# Side-chain substitutions in a minibinder against a ROK family protein

The target was a ROK family protein from Candidatus Minimicrobia, possibly a single domain of it. Its binding site comprised several strands, their adjoining loops and one face of a helix.

Target sequence: MIITVDTGGTKTLVASFDEEKNPKHIIKFPTPKNVNQYIQRVADQIHLIANDKPIDAISVALPGVVKDGVAVWCQNFGWNNQPIRELFSEHFPIATNIYRQ

The 88-residue starting binder: MSEELEKEIEKFRKYFKFFLFQFELVWERGKEKNPDGKKNFALVQIFNIKDKLFPFPFEVEDGLTYEEARKKLEEKFEEFLEKYKKAQ

The two are predicted to dock like this:
């Protein structure tokens, strides 16, 4: 399945899609302003939606500036230099592989 | 190129088309908030292939039009594919 996360300043939308791009689950919730709460809330919803089924891809859209998986500046949240990719990797395990290329 | 690699590349292209669909939806929503302005889009893409996560950052520069940003994302994706092929 494919998971998409649309992060807005007020609301975050998490959706799942099958391999034929049909939406299966759509969940919307208020965007947590604390980065750790944001990561945990999003991860919890992805885990519930996936229900132990394989996740083929996760796409996360953020408002603001991101460079090399770091949220350099998210004005709406007061985030500076938050390691978003690293934080998500704690919930969706990277086996022995480090980001290559 | 092996059949297994071809299948992996096809999965990457399928997921990238989906990523572009998400990008378009986010862009359309942003038009109402920033009719005069530049848009900052930050995307985090995580692929789970063979039980390995392949995170690669897609960065979109400030002040781009939709067409410019989309073209940049497509170019970055093709660069990723070339690097992935070489590493195999």
């Amino acid at each position: 399945m494919i998971i998409t996360v649309d992060t807005g300043g007020t609301k975050t939308l998490v959706a799942s899609f099958d391999e034929e791009k049909n939406p299966k689950h759509i969940i919307k919730f208020p965007t947590p302003k604390n980065v750790n709460q944001y990561i945990q809330r999003v991860a919890d919803q992805i885990h519930l939606i996936a229900n132990d089924k394989p996740i083929d891809a996760i796409s996360v859209a953020l408002p603001g500036v991101v460079k090399d998986g770091v949220a350099v500046w998210c004005q709406n949240f007061g985030w500076n230099n938050q390691p978003i990719r690293e934080l998500f990797s704690e919930h969706f395990p990277i086996a022995t592989n480090i980001y290559r290329q | 190129m092996s059949e297994e690699l071809e299948k992996e590349i096809e999965k990457f292209r399928k997921y990238f088309k989906f990523f572009l669909f998400q990008f378009e939806l986010v862009w359309e929503r942003g038009k109402e908030k920033n009719p005069d302005g530049k848009k900052n889009f930050a995307l985090v893409q995580i692929f789970n292939i063979k039980d390995k996560l392949f995170p690669f950052p897609f960065e979109v520069e400030d002040g781009l039009t939709y067409e410019e940003a989309r073209k940049k994302l497509e170019e970055k994706f093709e660069e990723f594919l070339e690097k992935y092929k070489k590493a195999q």

The binder's first strand paired with the target backbone from D56 to L62, while its first helix and second strand supplied further side-chain contacts. All structures and outcomes here were computed, and remain plausible predictions that no measurement has confirmed. Each design was made from, and compared with, the best one so far, called the baseline.

## 1. F18Y and A42Y

Combining F18Y with A42Y made the modelled interaction far weaker. In the baseline, helix residue F18 lay against target I2, F17 and K21, and strand residue A42 against target V66. The variant could not be placed reliably, leaving the cause unresolved, and both substitutions were dropped.

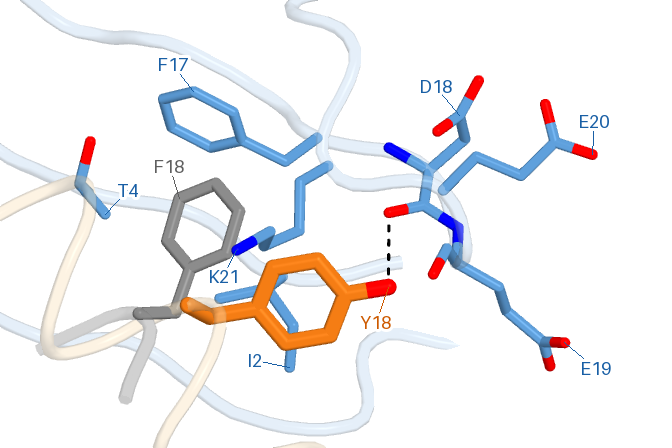
F18Y near target I2, F17 and K21, with the old side chain gray, the new one orange and target residues blue. Here and below, any dashes link polar atoms that lie close in one sampled model; some don't hold up in repeat predictions, and the text doesn't count them.

## 2. E59K

E59K, on the second strand, was inferior by the score and was discarded. The glutamate had rested against target K67. No dependable pose emerged, but repulsion between the two lysines was a plausible cause.

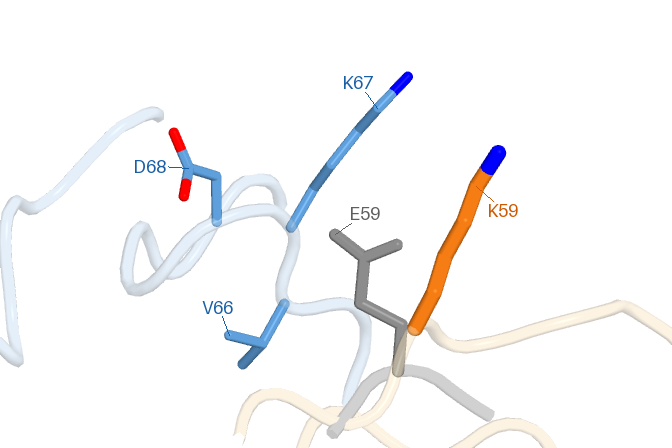
E59K laid onto the earlier pose, beside target V66, K67 and D68.

## 3. R29H

With R29H, the modelled interaction weakened, so arginine stayed. This helix residue had formed a salt bridge with target D6. Histidine, shorter and mostly neutral, probably could not replace it, although the variant's placement was uncertain.

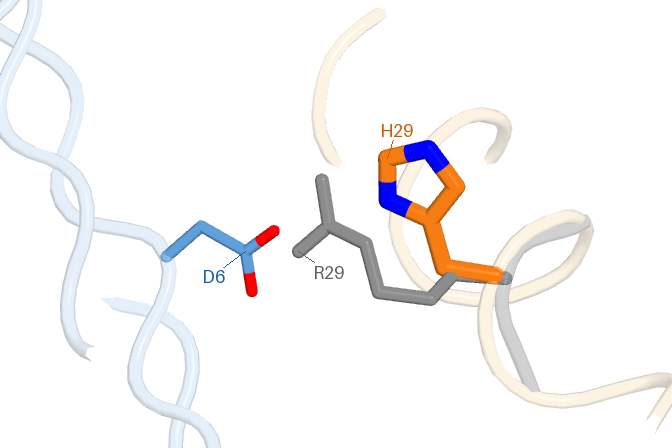
R29H superimposed on the earlier pose, near target D6.

## 4. Q22L, Q45M and L53Q

Together, Q22L, Q45M and L53Q left the score about level. Binder positions 22 and 45 lost their hydrogen bonds, while Q53 gained one to the backbone of target I94. The pose also shifted, separating binder P55 from target R85. Gains and losses may have cancelled, and the baseline stood.

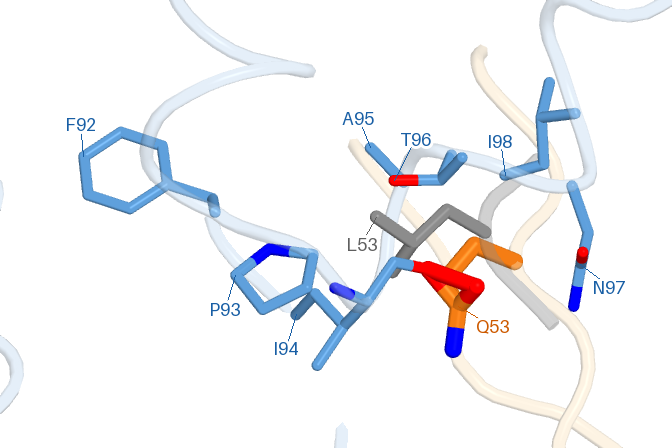
L53Q beside target P93, I94 and A95.

## 5. F47D and P57Q

The design carrying F47D and P57Q scored as inferior and was set aside. Binder F47 had only grazed target D56 and A57, as had P57 target D68 and R85. Target D56 might have repelled the new aspartate, but no trustworthy pose was available to support this.

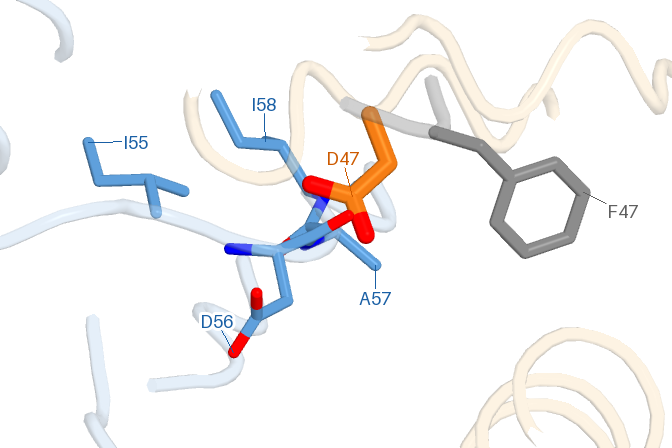
F47D laid onto the earlier pose, near target D56 and A57.

## 6. L43M and F47M

L43M and F47M, both on the first strand, strengthened the modelled interaction and entered the baseline. Where L43 had touched target A61, the flexible M43 reached target V60 as well. Binder position 47 remained peripheral. The contacts suggested better packing at position 43, though neither substitution was tested alone.

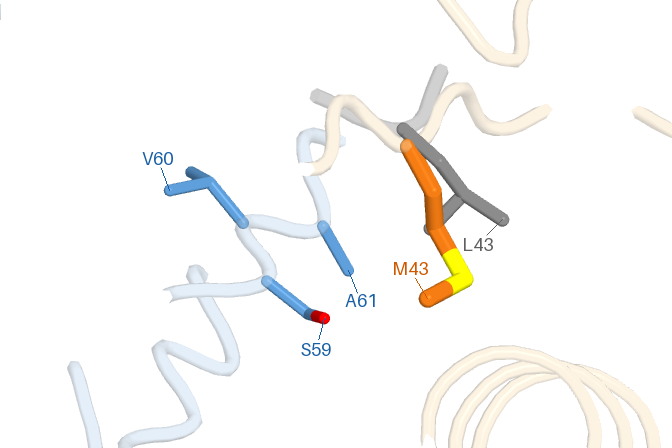
L43M beside target S59, V60 and A61.

## 7. F21M and P57E

Adding F21M and P57E gave a design superior by the score, and both were kept. Helix position 21 moved from target K21 to F17. On the second strand, proline's packing against target R85 gave way to a salt bridge, plus hydrogen bonds to the backbone of target D68 and G69. These may have outweighed the nearby negative charge of D68.

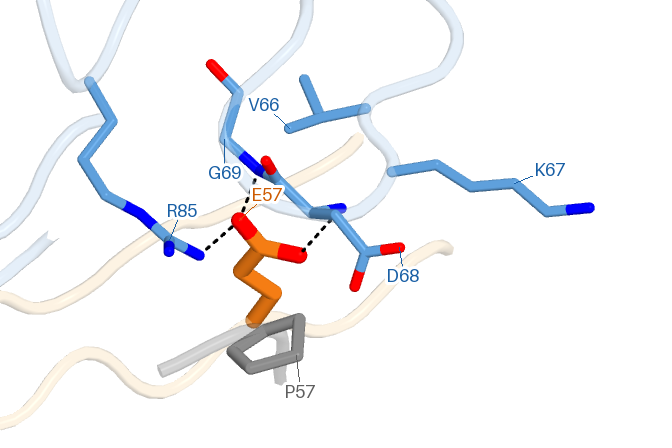
P57E near target D68, G69 and R85, with the old binder laid onto the new pose.

## 8. Q22L

On its own, Q22L made the modelled interaction stronger and was carried forward. The glutamine had hydrogen-bonded to target S59 and the V5 backbone. Leucine instead nestled against target T4, D6, S59, V60 and A61. Burying a polar amide costs its interactions with water, so broader nonpolar packing probably suited this site better. In design 4, the companion substitutions or the different baseline may have hidden that benefit.

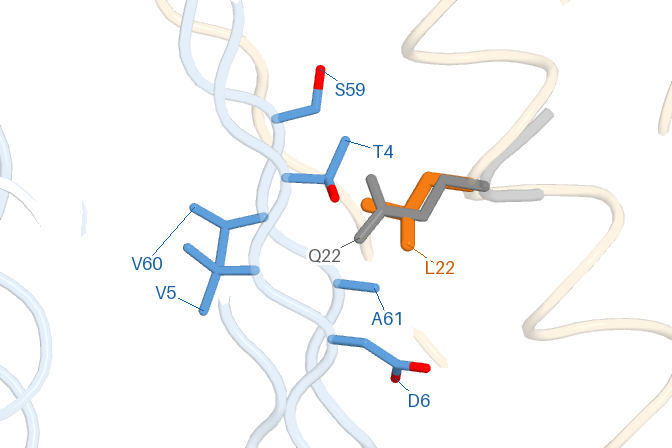
Q22L among target T4, D6, S59, V60 and A61.

## 9. Y15H, A42Y and I46W

Y15H, A42Y and I46W left the modelled interaction essentially unchanged and were not adopted. H15 kept the tyrosine's neighbours, and W46 added packing on target I58, V60, F88 and F92. However, Y42 lost a backbone hydrogen bond with target G64, perhaps offsetting the added packing.

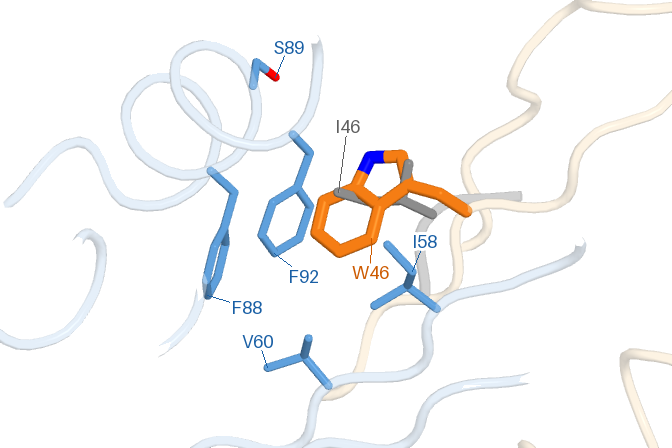
I46W among target I58, V60, F88 and F92.

## 10. Q45M and F54Y

The pair Q45M and F54Y proved superior by the score and joined the baseline. M45 gave up a hydrogen bond to target S59, and binder position 54 had no persistent target contact before or after, so local contacts did not explain the gain. The effect may have been indirect, since binder V44 and I46 both gained contact with target F88.

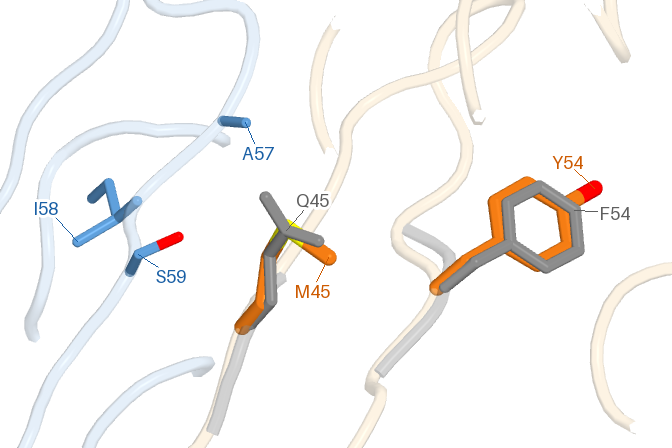
Q45M and F54Y, shown with target A57, I58 and S59.

## 11. Y15F, R29Y and A42P

After Y15F, R29Y and A42P, the modelled interaction was weaker, and the baseline was retained. F15 packed as before, but Y29 lost the salt bridge to target D6, echoing design 3. P42, which lacks an amide hydrogen, remained bonded to the backbone of target L62 but not G64. Either loss could have contributed.

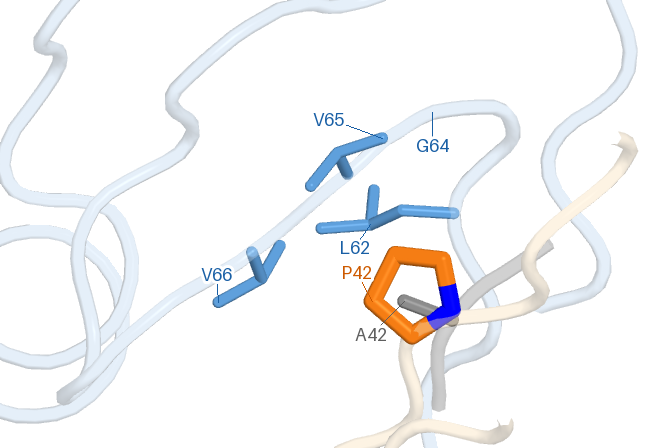
A42P beside target L62, G64, V65 and V66.

## 12. F18Y, V44I and E59Q

F18Y, V44I and E59Q together produced a stronger modelled interaction and became the baseline. Y18 stayed against target I2 and F17 and hydrogen-bonded to the E20 backbone. The larger I44 reached target V66 as well as F88. Q59 exchanged a salt bridge with target K67 for hydrogen bonds to the G64 and V66 backbone. Credit could not be divided, but F18Y, rejected in design 1, was evidently acceptable in this setting.

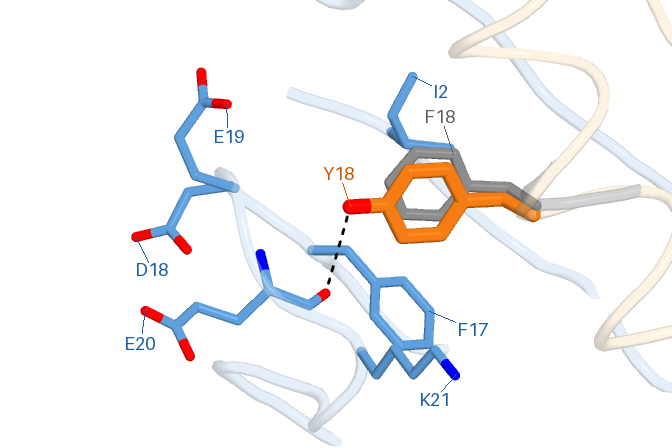
F18Y beside target I2, F17 and E20.

## 13. F19N and E57D

F19N with E57D was far inferior by the score, and neither was kept. No reliable pose was obtained. The shorter aspartate may have fallen short of glutamate's partners, target R85, D68 and G69. Binder F19 had scarcely met the target, so its role may have been to support the binder's own fold.

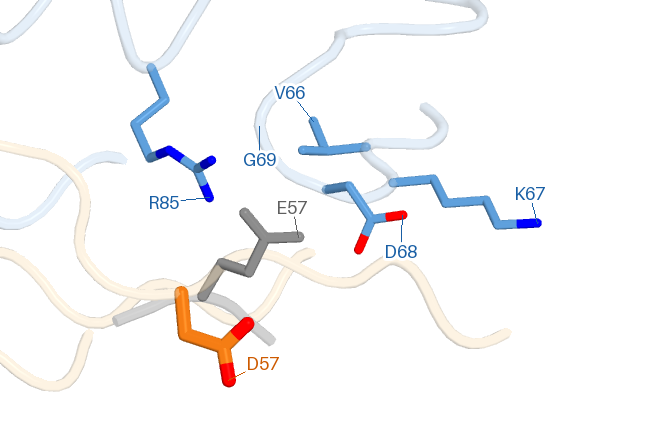
E57D overlaid on the earlier pose, near target D68, G69 and R85.

## 14. Y18L, N40D and Q59I

Introducing Y18L, N40D and Q59I greatly weakened the modelled interaction, and the design was rejected. Loop residue D40 retained backbone pairing with target G64. The nonpolar L18 and I59 still touched the target but lost the hydrogen bonds to its backbone, which probably mattered. Binder I44 also lost contact with target F88.

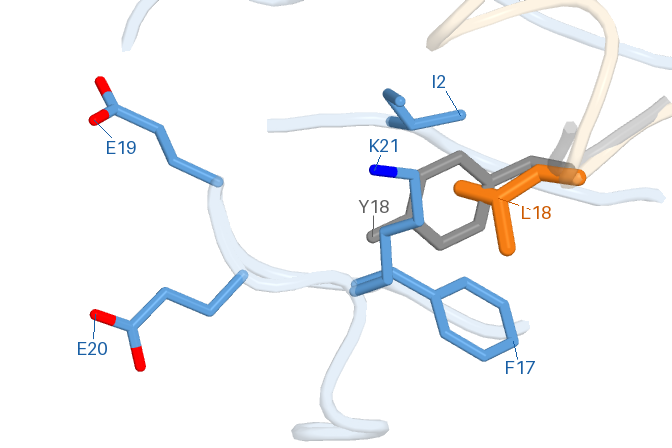
Y18L near target I2, F17, E20 and K21.

## 15. N40S and E57S

The substitutions N40S and E57S were inferior by the score and went no further. S40 remained hydrogen-bonded to target G64, whereas S57 made no lasting contact. Losing the links to target R85, D68 and G69 seemed the likelier cause.

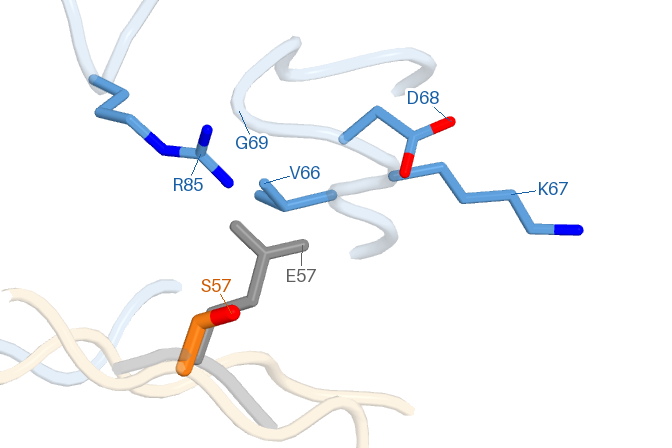
E57S near target D68, G69 and R85.

## 16. Y15E, F19T and I44N

With Y15E, F19T and I44N, the modelled interaction became much weaker, leaving the baseline in place. Y15 had covered target I2, D56 and A57, and I44 had met target V66 and F88. Polar replacements probably suited these surfaces poorly, although the variant had no credible pose to inspect.

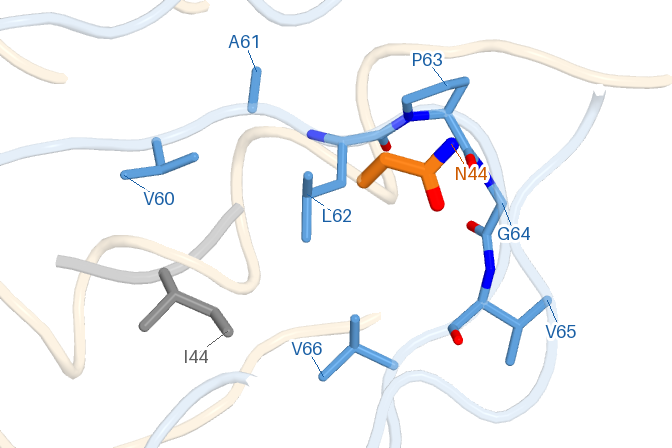
I44N laid onto the earlier pose, near target V60, L62 and V66.

## What the predictions favored

Design 12 was the best overall, far superior to the start by the score. It carried F18Y, F21M, Q22L, L43M, V44I, Q45M, F47M, F54Y, P57E and E59Q.

Final sequence: MSEELEKEIEKFRKYFKYFLMLFELVWERGKEKNPDGKKNFAMIMIMNIKDKLYPFEFQVEDGLTYEEARKKLEEKFEEFLEKYKKAQ

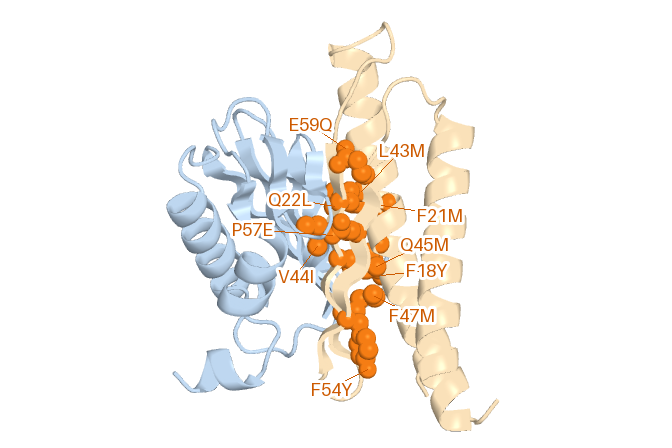
The final complex, with the target pale blue, the binder pale orange and side chains that differ from the start as orange spheres.

The predictions favored a binder whose residues 40 to 48 paired with the target backbone, with alanine sufficient at 42 and nonpolar side chains at 43, 44 and 46 against target A61, V66 and F88. On the binder's helix, they favored aromatic residues at 15 and 18, leucine at 22 and arginine at 29 opposite target D6. On its second strand, they favored glutamate at 57 to reach target R85, and glutamine at 59 to bond to the target backbone.

Single substitutions supported leucine at binder position 22 and argued against histidine at 29 and lysine at 59. Combined substitutions argued, less directly, against shortening E57, removing the hydrogen-bonding groups at 18 and 59, or placing polar residues at 19 and 44.